# Fitting a nanobody to a Lactococcus prophage protein

How do you grip a surface where greasy side chains sit beside charges and exposed backbone? Covering hydrocarbon is usually favorable, but each polar group pulled out of water needs a new partner. That is the problem posed by our target, a prophage protein from Lactococcus, at a site made of helices, strands and loops.

Here is the target: MAFNSYMEWKEAVDKIGFNDVILGVKDTLDKNTLYIQIASSKVVGADNFKFVVGYTYNVVASVENVDSRLVAQLAELLDSGLEMIGFSDTSHLYNYSGNVYIPVGSKGQAWE

And here is our starting nanobody: QLQLVESGGGLVQAGGSLRLSCTASGFTVSMGWFRQGPGKEREFVASIKGLTGTIYYADSVKGRFTISRDNAKNTLYLQMNSLKSEDTAVYYCATLKLVRSGGLFRLKWGYWGKGTRVTVSS

The two are predicted to dock like this:
Amino acid sequence: MAFNSYMEWKEAVDKIGFNDVILGVKDTLDKNTLYIQIASSKVVGADNFKFVVGYTYNVVASVENVDSRLVAQLAELLDSGLEMIGFSDTSHLYNYSGNVYIPVGSKGQAWE
Amino acid sequence: QLQLVESGGGLVQAGGSLRLSCTASGFTVSMGWFRQGPGKEREFVASIKGLTGTIYYADSVKGRFTISRDNAKNTLYLQMNSLKSEDTAVYYCATLKLVRSGGLFRLKWGYWGKGTRVTVSS
């Protein structure tokens, strides 16, 4: 699936229904919550200029069940498979990570 | 356990129309139609994405088949018009399943109905 901007992708994310969607990473992860951060940028060059043409975003979903609906729907919006990167015995949360590349919009910026 | 139940298959003359239905017993993501003709491998027909509603068709059915979904009834449809003898097949409803392979979880077509037979007579 191709998205024309971060906000177009985010609109689809919002239909999944995580308890919260947070930009950044926290030491303590909350249940049924999605965390989004920039992993890298894609830059192209032309005649001594460099332009960011898109960003790869990393997501971490912290969920109560290993077979979570939230994770299945999130996987539809990602370029990669999901890696289960952790499980917290204390909170009983499963943490899944994956990536998506999204081109910049008209302003050439992340998060737009 | 997720269940997919197809209906609407039957015998139809070439040039005719049929409408297939598939009711899901629970949560689904993207849904699709596949078919398997006599002596052939199962092939993709059409799909619709669960979150965005984006629709894809196999080249062989574009312009003749229309996929749609009623989220309130949890039902997937395939309207088949201008049917040809090569459309004769068992038609399967499917949805994606999150499957672990080699440490990664990937979506694969992993929930399948039993199929409904469509026969197009010349």
């Amino acid at each position: 699936m191709a998205f024309n901007s971060y906000m177009e992708w985010k609109e689809a994310v919002d239909k999944i229904g995580f308890n919260d969607v947070i930009l950044g990473v926290k030491d303590t992860l909350d249940k049924n919550t999605l965390y989004i951060q920039i992993a890298s940028s894609k830059v192209v060059g032309a005649d001594n200029f460099k332009f960011v043409v898109g960003y790869t975003y990393n997501v971490v979903a912290s969920v109560e069940n290993v077979d979570s609906r939230l994770v299945a729907q999130l996987a539809e919006l990602l370029d990669s498979g999901l890696e289960m990167i952790g499980f917290s015995d204390t909170s009983h949360l499963y943490n899944y990570s994956g990536n998506v590349y999204i081109p910049v919009g008209s302003k050439g910026q992340a998060w737009e | 356990q997720l269940q997919l139940v197809e209906s609407g298959g039957g015998l139809v003359q070439a040039g005719g129309s049929l409408r297939l239905s598939c009711t899901a017993s629970g949560f689904t993501v993207s849904m699709g139609w596949f078919r398997q003709g006599p002596g052939k491998e199962r092939e993709f027909v059409a799909s619709i994405k669960g979150l965005t509603g984006t629709i894809y068709y196999a080249d062989s059915v574009k312009g003749r088949f229309t996929i749609s979904r009623d989220n309130a009834k949890n039902t997937l449809y395939l309207q088949m018009n201008s049917l040809k003898s090569e459309d004769t097949a068992v038609y399967y409803c499917a949805t994606l399943k999150l499957v672990r392979s080699g440490g990664l979880f990937r979506l694969k077509w992993g929930y399948w109905g039993k199929g409904t037979r469509v026969t197009v007579s010349s």

Every structure and binding outcome here is a computational estimate, and none has been measured.

In the starting model, binder residues F27, V29, S30 and L107 lie along the target helix that runs from R69 to L77. Binder L51 reaches between that helix and target K15, while binder F105 meets a strand at target L82. Mutations are always in the binder, and we compare each mutant with the working design, the best one so far.

## 1. L51→T and T52→I

In our computational screen, L51→T with T52→I is predicted to weaken binding greatly. Binder L51 normally nestles among target K15, I16, Q73 and L77, and binder T52 rests against target M1 and F3. The mutant cannot be placed reliably. Losing leucine's hydrophobic reach may matter, but we cannot separate the mutations, and we keep the starting design.

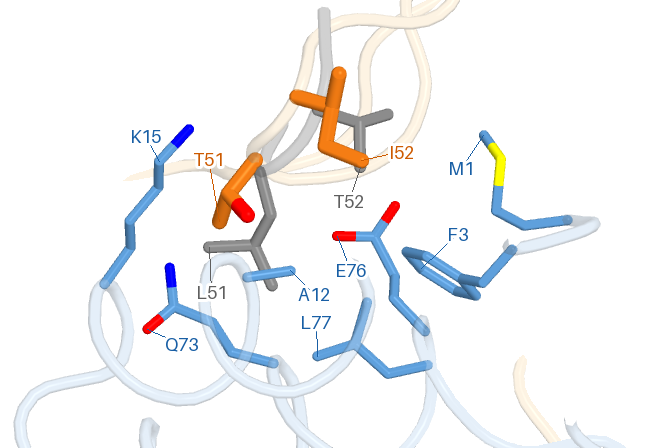
L51→T and T52→I laid onto the earlier pose, with old side chains gray, new ones orange, and target residues including M1, F3, K15 and L77 blue. Each close-up shows one of several predicted models, with close polar atoms joined by dashes; the text counts only contacts that most of the models share.

## 2. L104→Q

In the L104→Q mutant, the predicted interaction with the target is weakened. Binder L104 lies against target E83, and with glutamine there is no dependable model of the complex. Glutamate has a hydrocarbon stem beneath its charge, which may favor a nonpolar neighbor. Leucine stays.

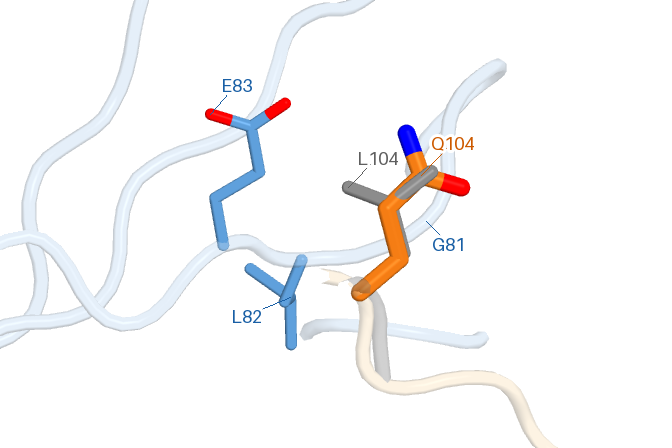
L104→Q beside target G81, L82 and E83.

## 3. L98→E and G103→I

The mutant carrying L98→E and G103→I is expected to bind the target far worse. Binder L98 only grazes target V71, A72 and A75, as binder G103 does target L82 and E83. No trustworthy arrangement emerges, so we can only suspect a charge stranded beside nonpolar groups, or crowding where glycine sat. We keep neither mutation.

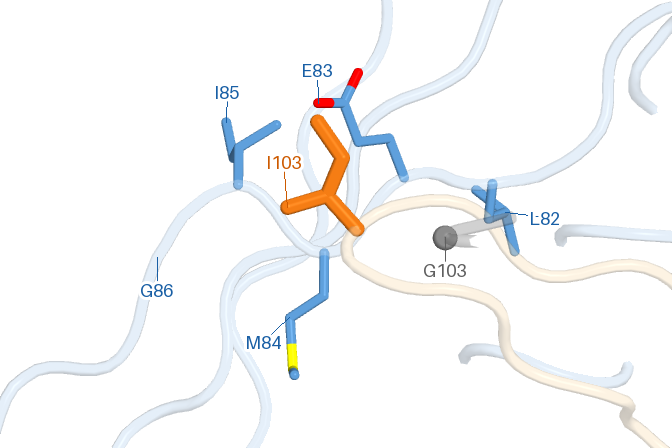
G103→I laid onto the earlier pose, near target L82, E83 and M84.

## 4. L104→N and F105→Y

After L104→N and F105→Y, the modelled interface is plausibly much less stable. In the working design, binder F105 pairs its backbone with target L82 and leans on target L82 and Y96. The mutant's position is uncertain. Asparagine echoes the polar glutamine we tried at binder position 104, but this pair alone cannot tell us which mutation is costly. Both are dropped.

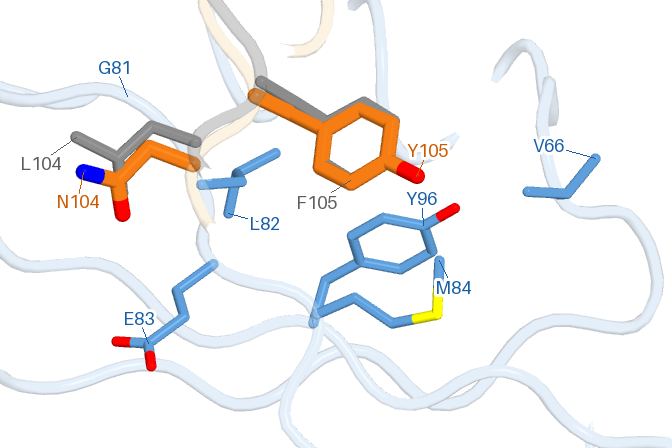
L104→N and F105→Y near target L82, E83, M84 and Y96.

## 5. L104→M

L104→M is predicted to leave binding essentially unchanged. Methionine keeps the contact with target E83 and extends to G81 and L82, while binder F105 picks up target M84. Set against glutamine, this suggests that nonpolar character matters here more than exact shape. The extra contacts bring no clear benefit, so we retain leucine.

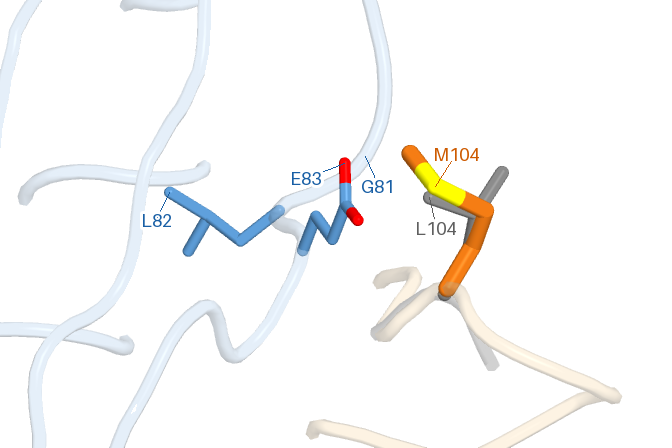
L104→M alongside target G81, L82 and E83.

## 6. S30→T and G103→N

With S30→T and G103→N, the computed interaction is strengthened. Like serine, binder T30 hydrogen-bonds to target E76 through both backbone and side chain. Binder N103 adds a backbone-to-backbone hydrogen bond with target M84, which binder F105 now touches too, although binder T52 loses target M1.

Longer pairing along the strand is an attractive explanation, but neither mutation is tested alone. Both enter the working design.

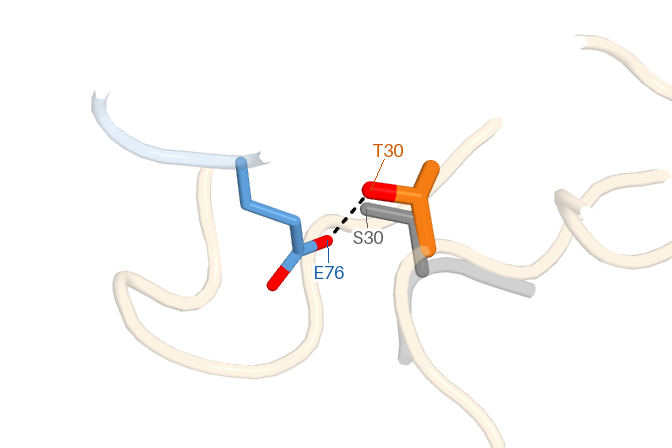
S30→T next to target E76.

## 7. L51→I

The L51→I mutant is expected to bind about as well as the working design. Isoleucine still touches target K15, Q73 and L77, but trades I16 for A12, and its backbone hydrogen bond moves from target K15 to E76. This patch apparently accepts either shape of an equally large hydrophobic residue. We stay with leucine.

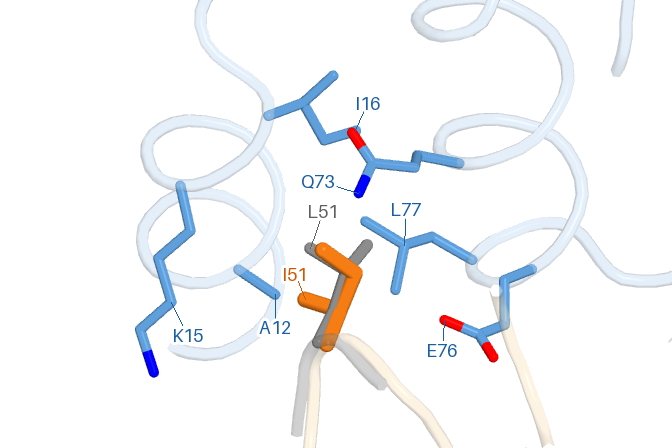
L51→I among target A12, K15, I16, Q73, E76 and L77.

## 8. T52→F

The predicted interface after T52→F is plausibly far less stable. Binder T52 sits against target F3, and you might imagine two aromatic rings stacking there. Yet the mutant finds no convincing placement, perhaps because there is too little room for the ring. Threonine remains.

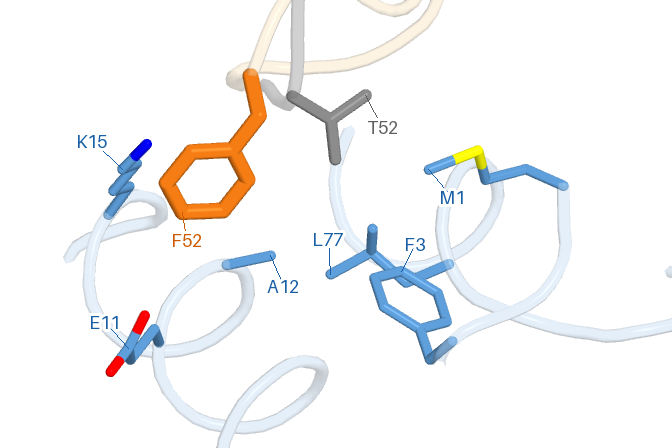
T52→F laid onto the earlier pose, near target M1, F3, A12 and K15.

## 9. L51→I and F105→Y

In our screen, L51→I with F105→Y is predicted to leave binding about the same. Isoleucine repeats its earlier contacts. Binder Y105 keeps the backbone bond to target L82 and lies against L82, M84 and Y96, while binder F27 loses target Q73.

Since isoleucine alone is neutral, tyrosine seems tolerated too. That casts suspicion on L104→N in mutant 4, although the background differs. The working design stands.

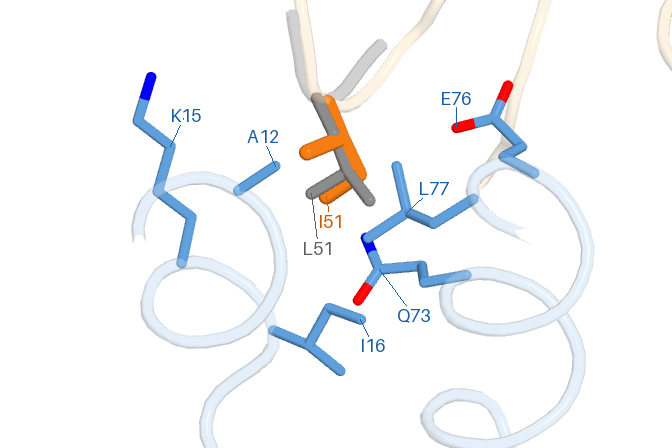
L51→I with target A12, K15, I16 and L77 nearby.

## 10. G50→H

In the G50→H mutant, the modelled interaction is strengthened. Glycine merely brushes target E76, whereas histidine rests on target Q73, hydrogen-bonds to it, and makes a backbone hydrogen bond to E76. Target E76 also gains a contact from binder K49 and a backbone bond from binder L51. In exchange, binder F27 lets go of target Q73, and binder V29 of target E76.

Histidine probably fills unused space with a ring that can partner an amide. We carry it forward.

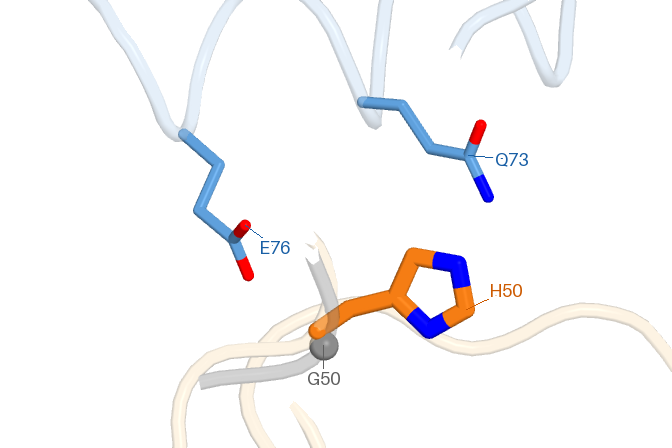
G50→H beside target Q73 and E76.

## 11. T30→H

The T30→H mutant is predicted to bind much worse. Threonine's backbone and side-chain hydrogen bonds to target E76 disappear, leaving histidine in only glancing contact, though binder L51 now presses on that glutamate. Serine and threonine both make these bonds, so a small hydroxyl side chain seems to suit the carboxylate. We keep threonine.

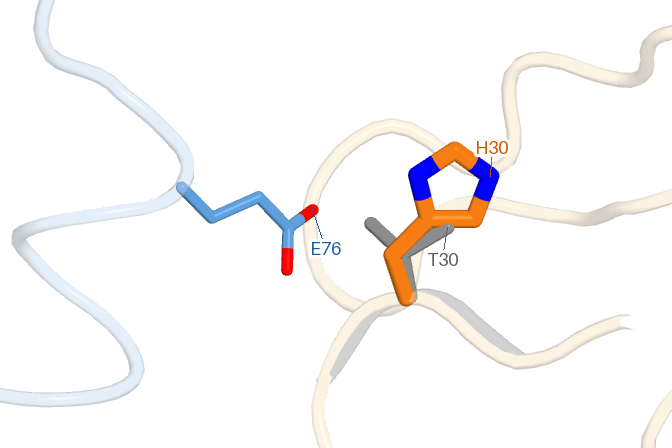
T30→H next to target E76.

## 12. T52→Q

After T52→Q, the computed interface is plausibly less stable. Glutamine still touches target F3, and binder Y56 gains a hydrogen bond to the backbone of target M1, but binder L51 loses its backbone bond to target K15. Together with phenylalanine, this suggests that larger residues here disturb the loop's fit. We set it aside.

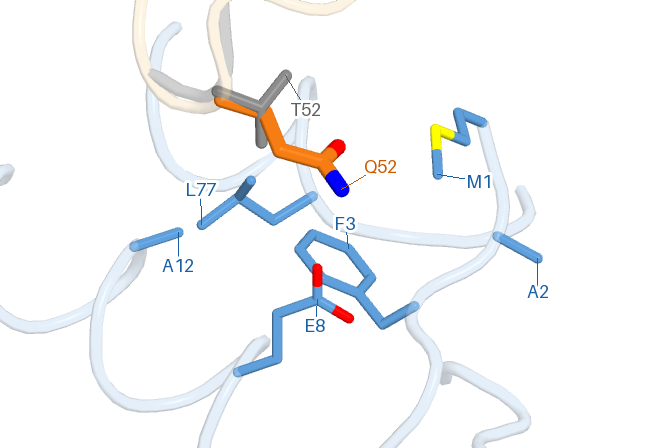
T52→Q near target M1, F3, E8 and A12.

## 13. F27→R and V29→N

Together, F27→R and V29→N are predicted to weaken binding sharply. Binder F27 covers target R69 and A72, and binder V29 covers target A72 and Q73. The mutant has no reliable bound structure. Arginine might repel target R69, and both replacements put polar groups over a small nonpolar patch, so either could be responsible. Neither is kept.

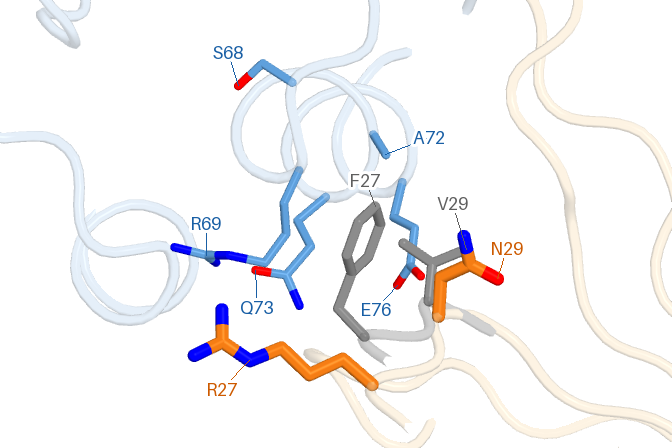
F27→R and V29→N by target R69, A72 and Q73.

## 14. L51→V and N103→L

With L51→V and N103→L, the predicted interaction is weakened. Binder V51 gains target A12 but loses both packing and backbone bonding to target K15. Target E76 also swaps a contact with binder K49 for one with binder V29. Binder L103 preserves the backbone bond to target M84, so valine's shorter reach is a reasonable suspect, though unproven. We discard both.

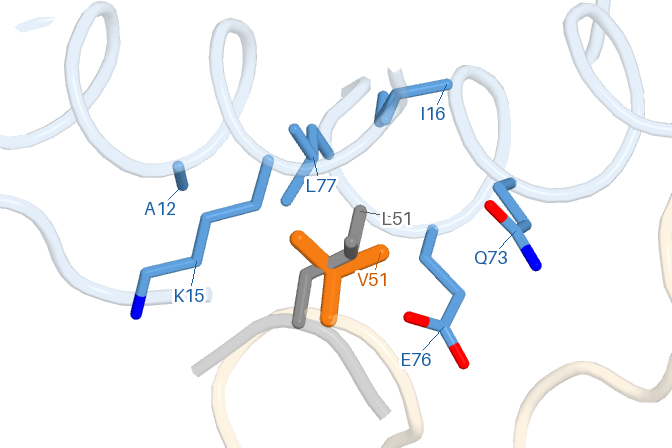
L51→V among target A12, K15, I16, Q73 and L77.

## 15. V29→T

The V29→T mutant is expected to bind worse. Threonine has nearly valine's shape and still touches target A72 and Q73. But look at the neighbors: the side-chain hydrogen bonds from binder T30 to target E76 and from binder H50 to target Q73 are gone. The added hydroxyl may unsettle that network, and valine stays.

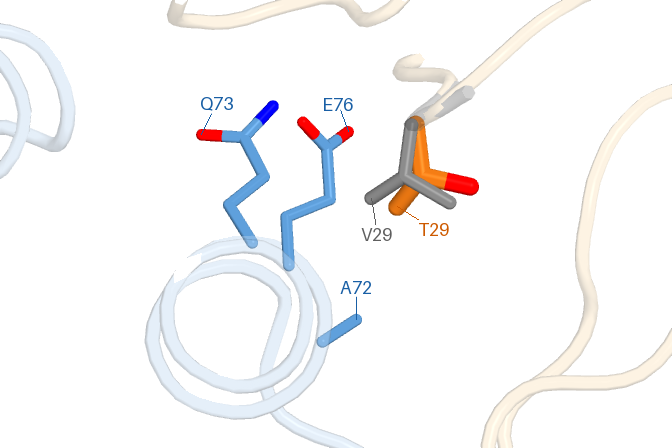
V29→T against target A72, Q73 and E76.

## 16. F27→Y

The modelled interface after F27→Y is plausibly more stable. The ring covers target R69 and A72 as before, while binder V29 regains target E76 and binder T54 reaches target M1. The new hydroxyl shows no hydrogen bond to the target, so the local contacts do not explain the gain. Tyrosine joins the working design.

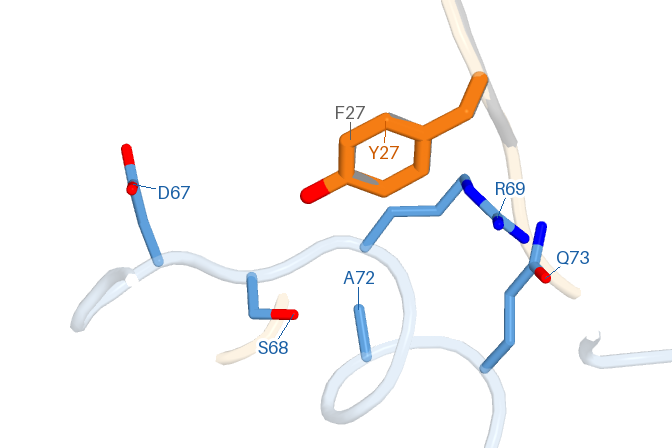
F27→Y near target S68, R69, A72 and Q73.

## 17. L107→N

In our screen, L107→N is predicted to weaken binding. Leucine lies across target A75 and E76, and asparagine exchanges that for a hydrogen bond to the backbone of target A72. Binder Y27 also loses target A72, and binder V29 loses target E76. The new bond apparently cannot repay the lost packing, so we keep leucine.

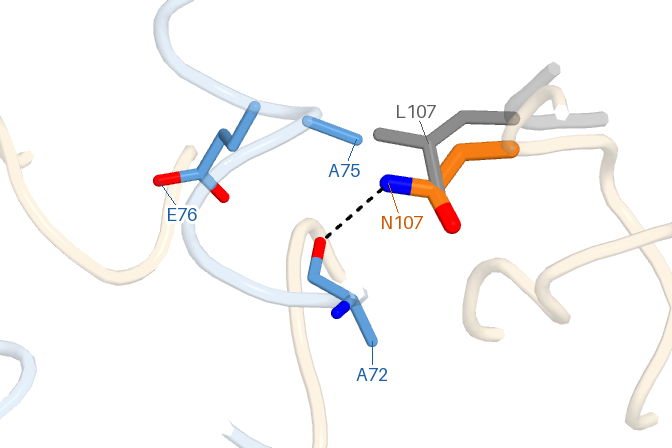
L107→N beside target A72, A75 and E76.

## 18. T28→S

In the T28→S mutant, the computed interaction is weakened. Both residues make a backbone hydrogen bond to target Q73, so the contacts offer no explanation. Threonine's branching might help shape the loop, but that is conjecture. Threonine is retained.

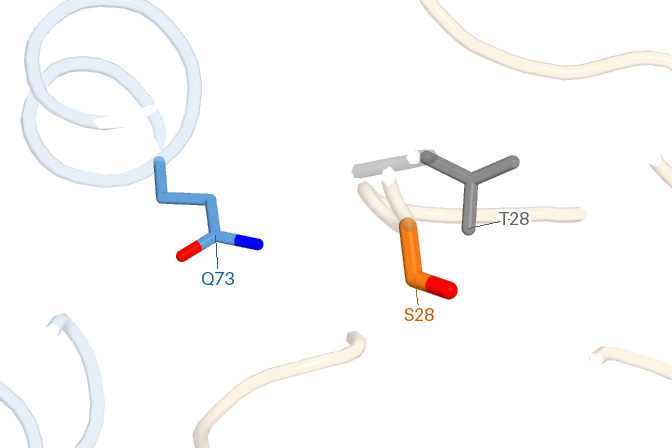
T28→S next to target Q73.

## 19. Y27→W

The Y27→W mutant is predicted to bind about as well. Tryptophan still covers target R69 and A72 and adds S68, while binder V29 loses target E76. There seems to be room for a larger ring, with no clear reward, and tyrosine stays.

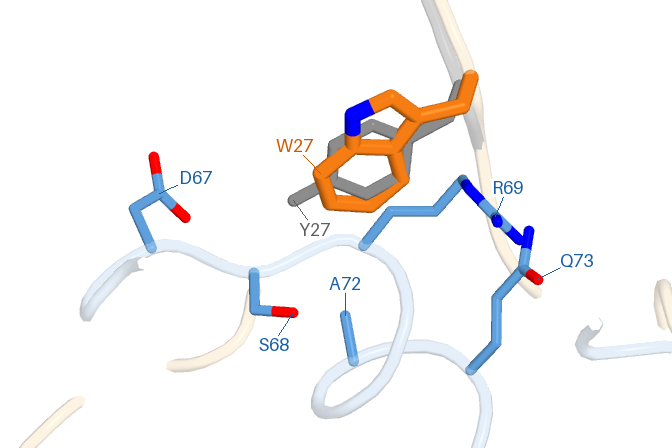
Y27→W near target S68, R69 and A72.

## What this target wants

The best design overall is mutant 16, which carries F27→Y, S30→T, G50→H and G103→N and is predicted to bind far better than the start, with a confidently modelled interface.

Here is its sequence: QLQLVESGGGLVQAGGSLRLSCTASGYTVTMGWFRQGPGKEREFVASIKHLTGTIYYADSVKGRFTISRDNAKNTLYLQMNSLKSEDTAVYYCATLKLVRSGNLFRLKWGYWGKGTRVTVSS

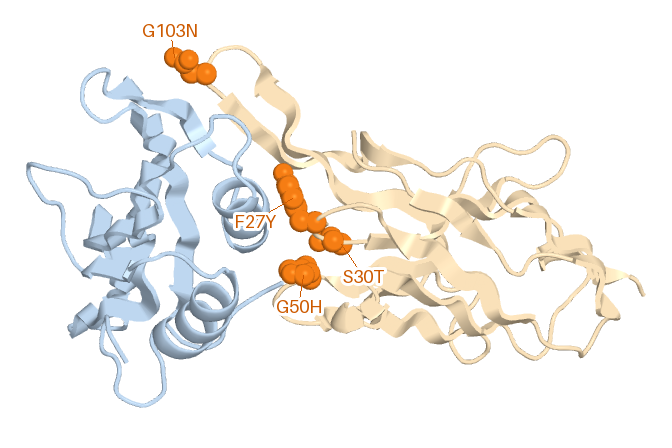
The whole final complex, with the target pale blue, the binder pale orange, and side chains that differ from the start as orange spheres.

So what should we take away? At target Q73 and E76, the predictions favor closely fitted hydrogen bonding, with histidine at binder position 50 and a small hydroxyl residue at 30. Around that polar center, they favor an aromatic ring at binder position 27, preferably tyrosine or tryptophan, with threonine at 28, valine at 29 and leucine at 107.

Between the helices, they favor leucine or isoleucine at binder position 51, beside a compact threonine at 52. Along the strand, the preferred models pair the backbones of binder 103 and 105 with target M84 and L82. Binder position 103 holds asparagine, adopted together with T30, while 104 takes leucine or methionine, and 105 phenylalanine or tyrosine.

The predictions argue against bulk at binder positions 30 and 52, and against polar replacements at 29, 104 and 107. They also suggest judging any new contact by what happens to its neighbors, because a mutant can gain a hydrogen bond and still be predicted to bind worse.